# Nanobody design against the respiratory-chain NADH dehydrogenase 24 Kd subunit from Anaerococcus

Target sequence: MKIQVCAGARCTMLGSDIIYNRLSDFVEEFNNRIYKGDLDVQEIELEIEMVTCNDVCKKNKKNSPVVIVDGKIFTNAKTQVIMEYILDKAFEENFK

Starting nanobody binder, numbered sequentially along the chain: EVQLVESGGGLVQAGGSLRLSCVASGITGPIEYMAWYRQPPGNERDWVATIFNNFDFFADSVKGRFTVSRDNAKNTLYLQMNSLEPEDTATYYCWDGGRKIWGQGTLVTVSS

Structure prediction before any mutation:
Amino acid sequence: MKIQVCAGARCTMLGSDIIYNRLSDFVEEFNNRIYKGDLDVQEIELEIEMVTCNDVCKKNKKNSPVVIVDGKIFTNAKTQVIMEYILDKAFEENFK
Amino acid sequence: EVQLVESGGGLVQAGGSLRLSCVASGITGPIEYMAWYRQPPGNERDWVATIFNNFDFFADSVKGRFTVSRDNAKNTLYLQMNSLEPEDTATYYCWDGGRKIWGQGTLVTVSS
């Protein structure tokens, strides 16, 4: 599962750096628990990166900050919303 | 049918502690994905903490003060709240993430 945080100037001004840092801590702990076998969730590895601005930010300034998770676009993104989405997907995969 | 019933709320002085319980009736398996939320008076419901399998994590405002635990034999989720502040005053709700159901809430009032 790939998490992409917008590195554009407006997104950064509106806290995308803070979102990236919090999500990075979450990603690191999640992956580490899977690696150690402490988290019984099937084969979900999280990746996070900063990406350059896309048309979503350019189209409407109210869309910032933008986060993209496996192609799903989150506008006016909040860390908790992204984490809940990730956990919902992980839970769904775990009980297939 | 599955129901969530919170308990343990009440009046406590700042610096005090409370433990909230959430009993999940009608569940036949271990607690895998549950959370605590709170709604301060006149405000929106805010996330507090989540337990997901053996992974737990917390809102920044409660890190180091609150912990979560579960007792699968009793189908109960706990929220241990320490070093309570007046800002922690809220109705606390239990949420089951797998079933997307809410409890009725339990009121916590922290006085100065």

Every structure and effect on binding below was predicted by computation, not measured.

## 1. Y33->F + F57->W + G98->S

The binder with Y33->F + F57->W + G98->S was predicted to underperform the parent sequence (the best design so far). In the parent, CDR1's Y33 hydrogen-bonded to target D88, CDR2's F57 lay against target F26, M83 and L87, and CDR3's G98 grazed target F91. The mutant could not be placed reliably, and no single change could be blamed.

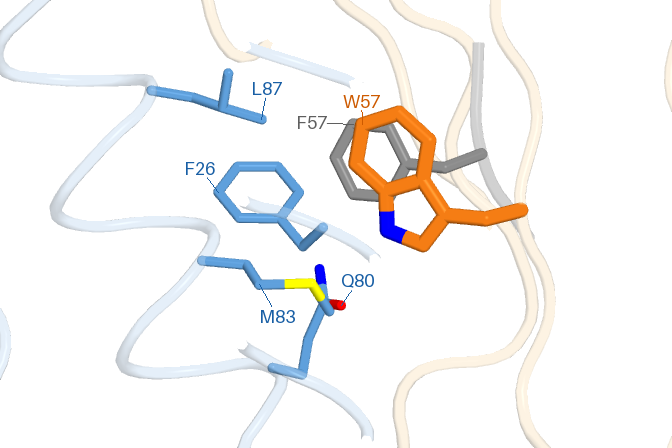
F57->W near target F26, Q80, M83 and L87, with the old side chain gray, the new one orange and target residues blue. Here and below, any dashes link polar atoms that lie close in one sampled model; the text counts only contacts that most of the models share.

## 2. F52->I

With F52->I applied, predicted binding went down. The CDR2 ring had sat among target L39, V41, L87, A90 and F91. Isoleucine, though hydrophobic, gave no dependable pose, perhaps because it covered less of this patch with nothing else changed to compensate.

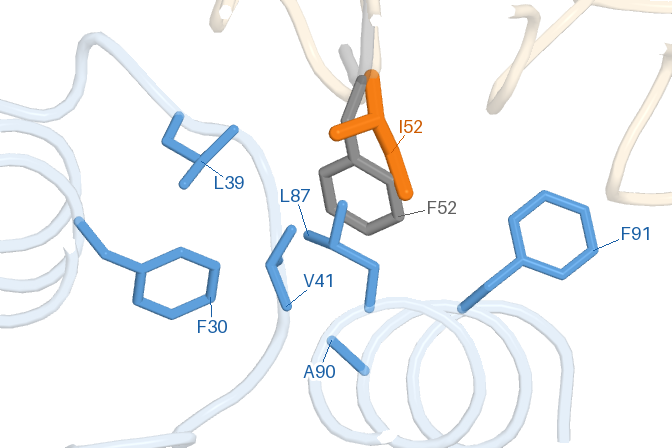
F52->I laid onto the parent's pose, near target F30, L39, V41, L87, A90 and F91.

## 3. N54->F + F55->R

The computed effect of N54->F + F55->R was detrimental. In CDR2, N54 had hydrogen-bonded to target R33 and the D38 backbone, while F55 rested on target F26, E29, F30 and R33. No clear pose emerged, but arginine at 55 would plausibly suit those rings and the positive R33 poorly.

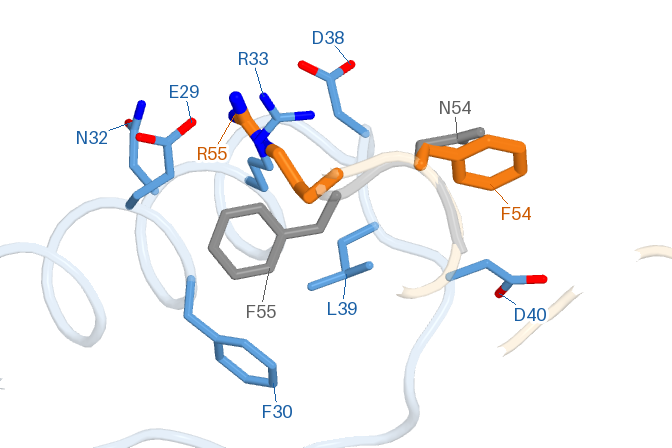
F55->R + N54->F laid onto the parent's pose, near target E29, F30, R33, D38 and L39.

## 4. N54->D + F55->L + F57->N

For N54->D + F55->L + F57->N, predicted binding moved downward. The mutant's placement was uncertain. It lost both CDR2 rings that had touched target F26, and polar asparagine at 57 may have been a poor partner for target M83 and L87.

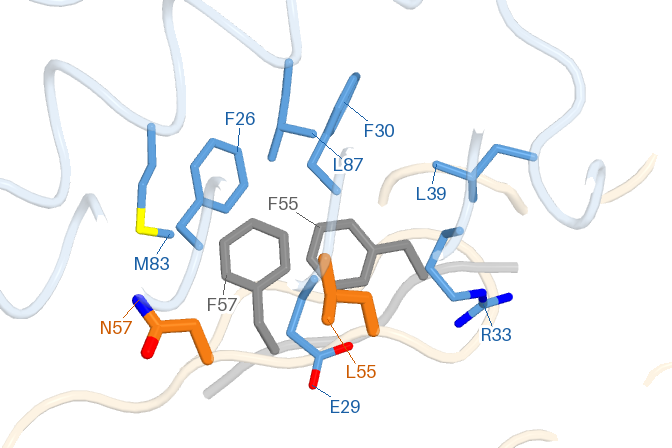
F55->L + F57->N near target F26, F30, R33, M83 and L87.

## 5. N54->Q + W95->D

Owing to N54->Q + W95->D, the modelled complex weakened. Glutamine lengthened the side chain that had bonded to the target's D38 backbone. CDR3's W95 had only brushed target D88, but aspartate there might repel that acid or disturb the nanobody's own packing. No reliable pose was available to test either idea.

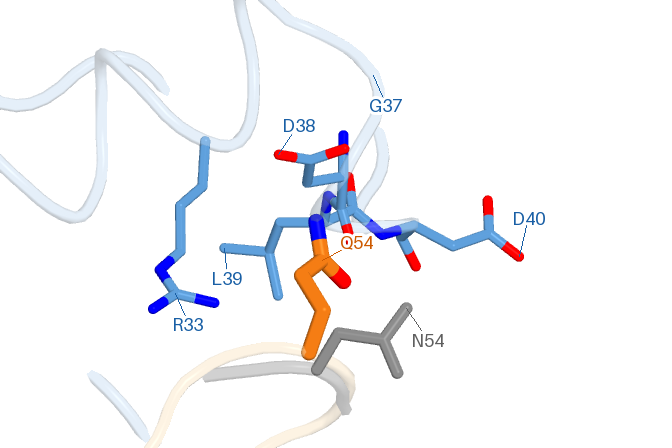
N54->Q laid onto the parent's pose, near target R33, G37, D38, L39 and D40.

## 6. F52->P

The binder with F52->P fell short of the parent sequence in predicted binding and lacked a convincing pose. Proline removed the ring that had reached target L39, L87 and F91, and may also have strained the CDR2 backbone.

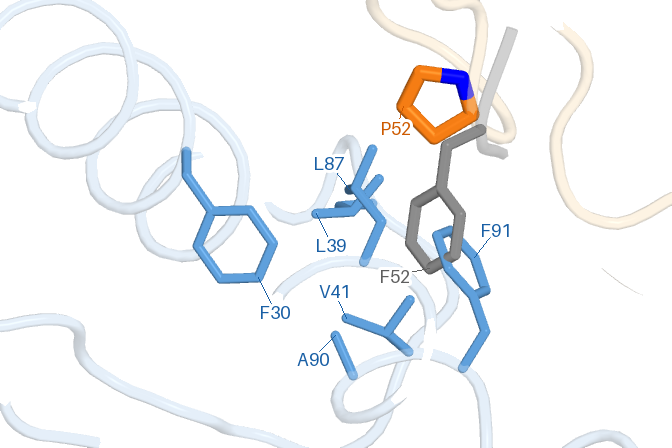
F52->P near target F30, L39, V41, L87, A90 and F91.

## 7. F52->S + F57->V + G98->A

When F52->S + F57->V + G98->A was applied, expected binding dropped. Both CDR2 rings that had met target L87 shrank, one to a polar group, while the lightly engaged G98 gained a methyl. The pose was unresolved, but too little nonpolar surface was a plausible cause.

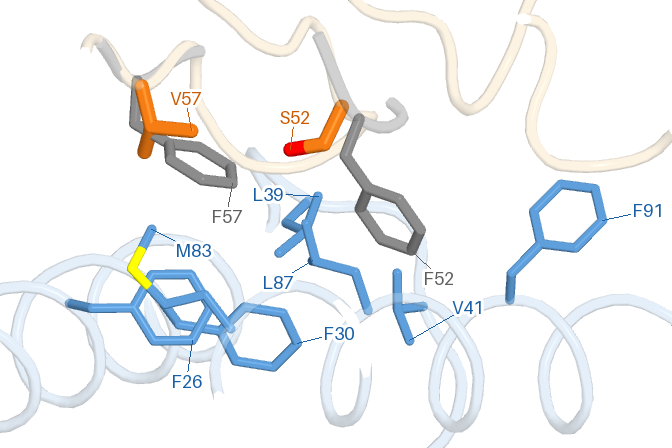
F52->S + F57->V laid onto the parent's pose, near target F26, L39, M83, L87 and F91.

## 8. F52->V + F57->W

The predicted effect of F52->V + F57->W was strongly favorable, and this mutant became the parent sequence. The pose shifted. V52 kept target L39 and F91 and reached F95, giving up V41, L87 and A90. W57 left target M83, kept F26 and L87, and added F30, R33 and F91. Binder Y37 and W47 also settled against target E84.

The smaller valine may have made room for the broad indole on the target's aromatic patch. W57 had appeared in losing mutant 1 with F52 still present, consistent with the pair working together, though neither change was tested alone.

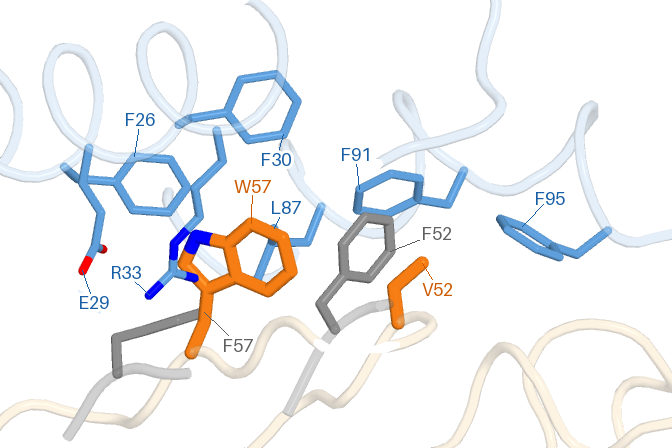
F57->W + F52->V near target F26, F30, R33, L87, F91 and F95.

## 9. W57->F + G98->I

With W57->F + G98->I, the computed direction of binding was sharply downward, and no trustworthy pose remained. Phenylalanine probably could not span target F26, F30, L87 and F91 as the indole had. Isoleucine also added bulk beside target F95 and K96, so the causes were entangled.

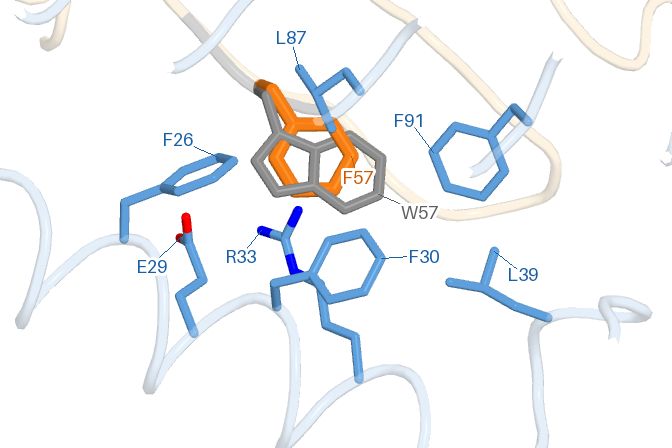
W57->F laid onto the parent's pose, near target F26, F30, R33, L87 and F91.

## 10. Y33->D + F55->N + F58->Q

Owing to Y33->D + F55->N + F58->Q, the predicted complex weakened greatly. Y33 had leaned on target F91 and F95, F55 on target R33, D38 and L39, and CDR2's F58 had skimmed target M83. The mutant found no firm placement, possibly because three rings became polar groups, including an acid near target D88.

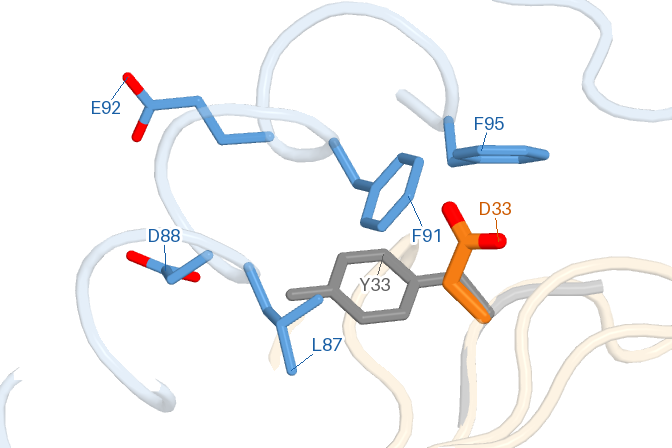
Y33->D laid onto the parent's pose, near target L87, D88, F91, E92 and F95.

## 11. E32->R + D56->G + G98->L

The binder with E32->R + D56->G + G98->L was expected to bind less well than the parent sequence. CDR1's R32 kept its contact with target F95 and added a salt bridge to D40, and L98 also met F95. However, CDR2's position 56 lost its backbone hydrogen bond to target R33, binder Y33 left target F95, and binder S61 lost its bond to target Q80. These losses apparently outweighed the gains.

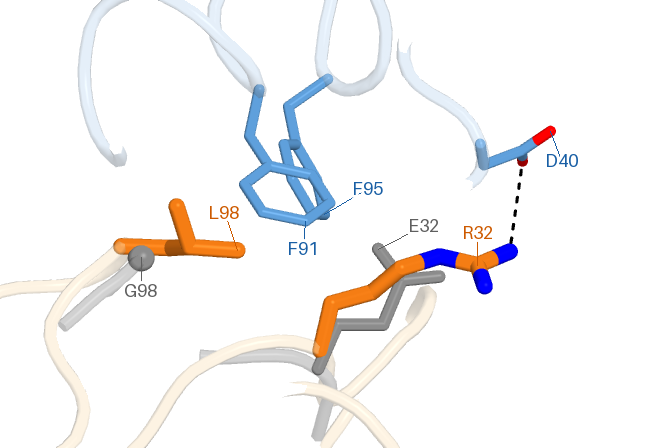
E32->R + G98->L near target D40, F91 and F95, with the old binder laid onto the new pose.

## 12. N53->S + R99->W

With N53->S + R99->W applied, predicted binding stayed about flat, and the parent sequence was kept. CDR2's N53 had only grazed target D38, L39, D40 and F95, and serine just reached L39. In CDR3, tryptophan lost R99's faint touch on target F95. Binder T50 picked up target L87, but neither changed position had much contact to lose.

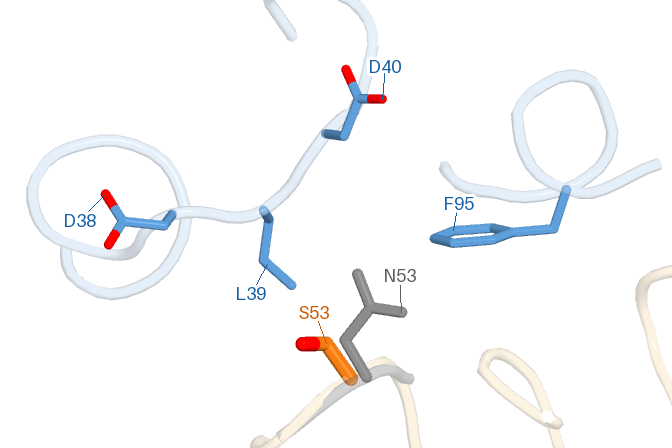
N53->S near target D38, L39, D40 and F95.

## 13. G98->D

The modelled effect of G98->D was severely detrimental, leaving no credible pose. Glycine had hardly touched target F95 and K96, so lost contacts did not explain it. Aspartate may have been unwelcome beside the F95 ring on this acidic helix, or CDR3 may have needed glycine's flexibility.

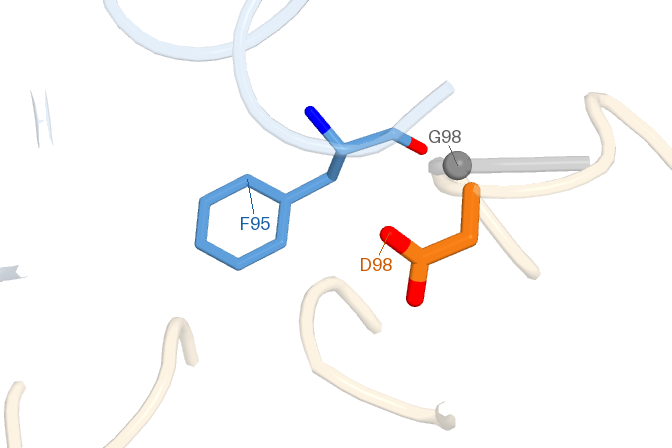
G98->D laid onto the parent's pose, near target F95.

## 14. Y33->W + G98->I

For Y33->W + G98->I, predicted binding headed downward. The pose shifted, with W33 leaving target F95 to lie along E84, L87, D88 and F91, and I98 covering F91 and F95. Binder E32 came close to the like-charged target D40, and binder Y37 and W47 lost their packing against target E84. The added bulk seemed to displace the binder from a better fit.

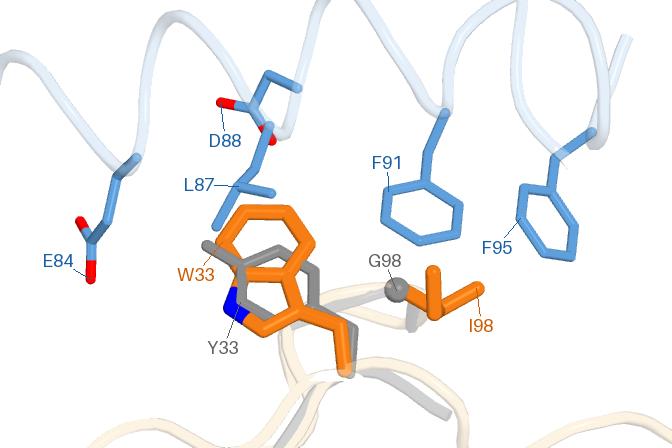
Y33->W + G98->I near target E84, L87, D88, F91 and F95, with the old binder laid onto the new pose.

## 15. N53->K + N54->R + F55->L

Owing to N53->K + N54->R + F55->L, the computed complex strengthened, and this mutant became the parent sequence. K53 lay against target L39 and F95, which asparagine had only brushed. R54 formed a salt bridge with target D38, where N54 had held no lasting contact. L55 retained target R33 and L39.

Long, positive side chains probably suited the target's acidic D38–D40 loop, though no change was isolated. The gain came despite binder V52 leaving target L39 and binder W57 leaving target R33.

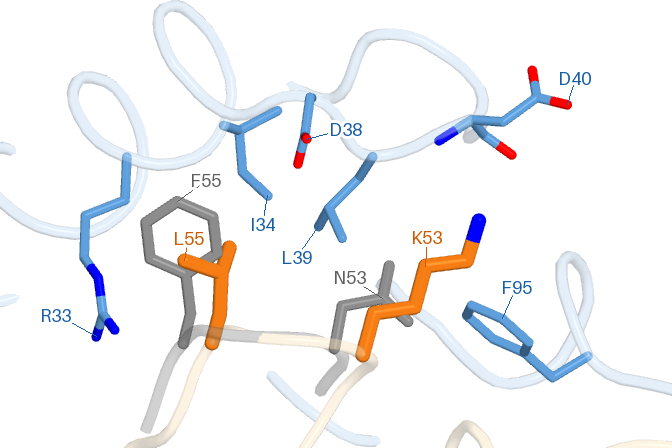
F55->L + N53->K near target R33, D38, L39, D40 and F95.

## 16. Y33->P + D56->E

The binder with Y33->P + D56->E trailed the parent sequence badly in predicted binding and had no well-defined pose. Proline removed a ring that had hydrogen-bonded to target D88 and touched F91 and F95. Glutamate kept the charge of D56, but its extra length may have upset the salt bridge and backbone hydrogen bond to target R33.

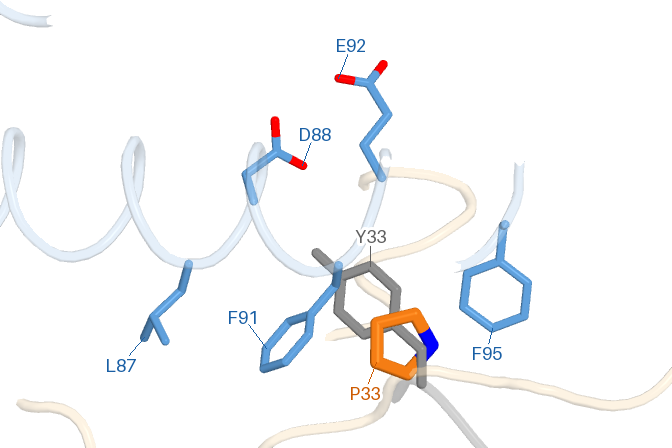
Y33->P near target L87, D88, F91, E92 and F95.

## 17. R54->N + W57->F + K100->R

When R54->N + W57->F + K100->R was applied, predicted binding fell, and the binder adopted a different pose. Position 54 lost its salt bridge to target D38. F57 abandoned the aromatic patch for target Y20, E49 and M50, and CDR3's R100 paired with target D17, whereas K100 had paired with D88. As in mutant 9, losing the indole may have removed an anchor.

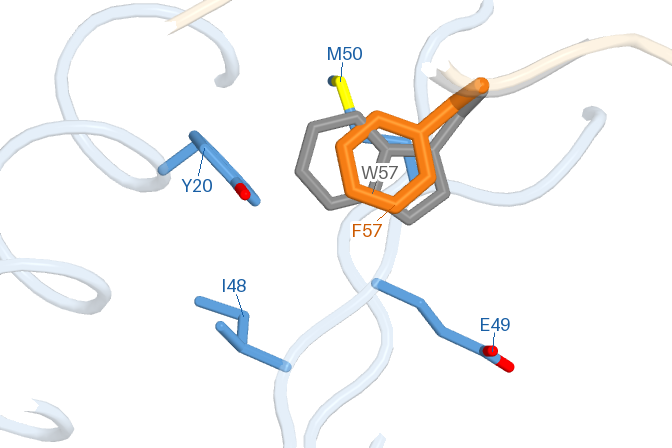
W57->F near target Y20, I48, E49 and M50, with the old binder laid onto the new pose.

## 18. Y33->F

The predicted effect of Y33->F was favorable, and it was carried into the parent sequence. Removing the hydroxyl cost the hydrogen bond to target D88, but the ring still packed against D88, F91 and F95. Binder R54 also lost its salt bridge to target D38, so the contacts did not readily explain the gain. A fully nonpolar ring may have been easier to bury here. The same change had been part of losing mutant 1, in a different background.

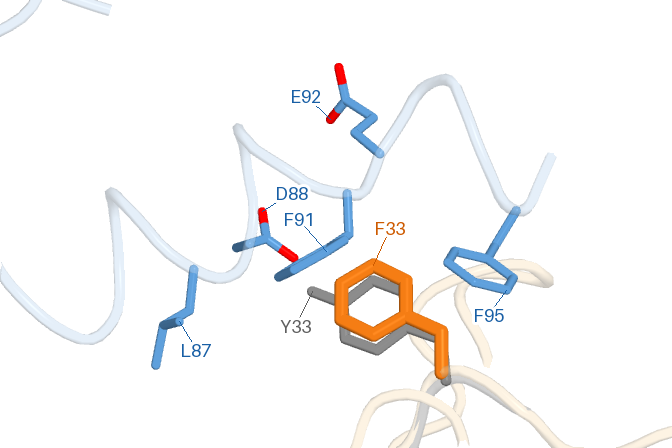
Y33->F near target L87, D88, F91, E92 and F95.

## 19. K53->N + F58->Y + G98->W

With K53->N + F58->Y + G98->W, expected binding turned steeply downward, and the pose became uncertain. K53 had hydrogen-bonded to the target's L39 backbone and rested on L39 and F95, which the shorter asparagine would struggle to match. Position 58 had made only slight contact with target M83, while tryptophan at 98 may have crowded target F95 and K96.

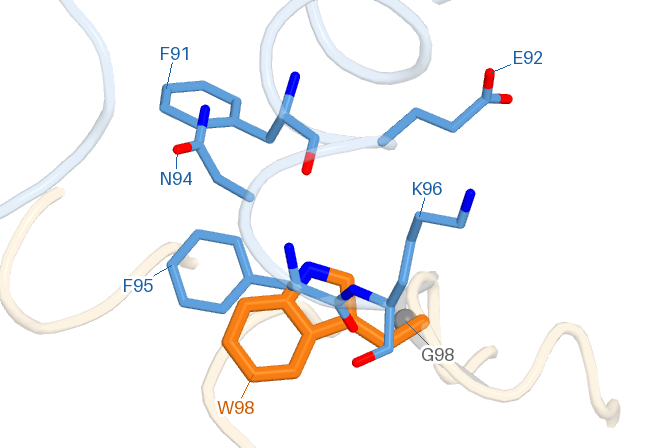
G98->W laid onto the parent's pose, near target F91, E92, N94, F95 and K96.

## The best design and what the target favored

Mutant 18 was the best overall, with a confidently modelled interface and far better predicted binding than the start. It carried Y33->F + F52->V + N53->K + N54->R + F55->L + F57->W.

Final sequence: EVQLVESGGGLVQAGGSLRLSCVASGITGPIEFMAWYRQPPGNERDWVATIVKRLDWFADSVKGRFTVSRDNAKNTLYLQMNSLEPEDTATYYCWDGGRKIWGQGTLVTVSS

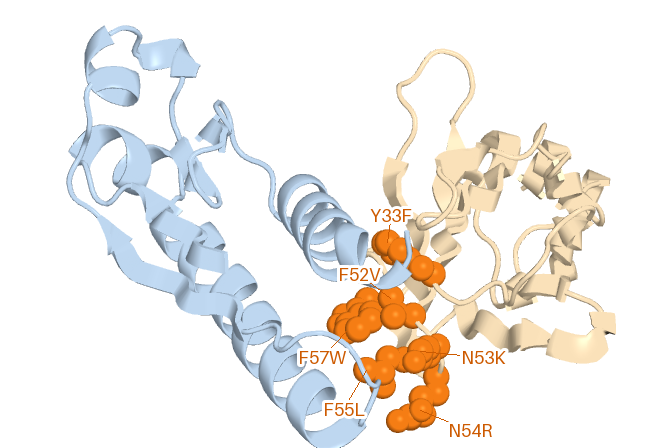
The whole final complex, with the target pale blue, the binder pale orange and side chains that differ from the start as orange spheres.

The predictions favored hydrophobic cover for the target's exposed rings. Binder W57, paired with a small V52, spanned target F26, F30, L87 and F91, while V52 and F33 shared target F91 and F95. Binder L55 rested on target R33 and L39, and framework W47 covered target M83, E84 and L87.

Around this core, they favored complementary polar groups. Long, basic K53 and R54 hydrogen-bonded to the backbone of the target's G37–L39 loop. Binder D56 paired with target R33, binder D60 with target R22, and binder K100 with target D88 and E92, while binder Y37 hydrogen-bonded to target E84.

The predictions disfavored replacing F52 on its own with isoleucine or proline, and putting aspartate at 98. Every mutant that replaced G98 or W57, or put aspartate, proline or tryptophan at 33, also lost ground, although most carried other changes that could share the blame.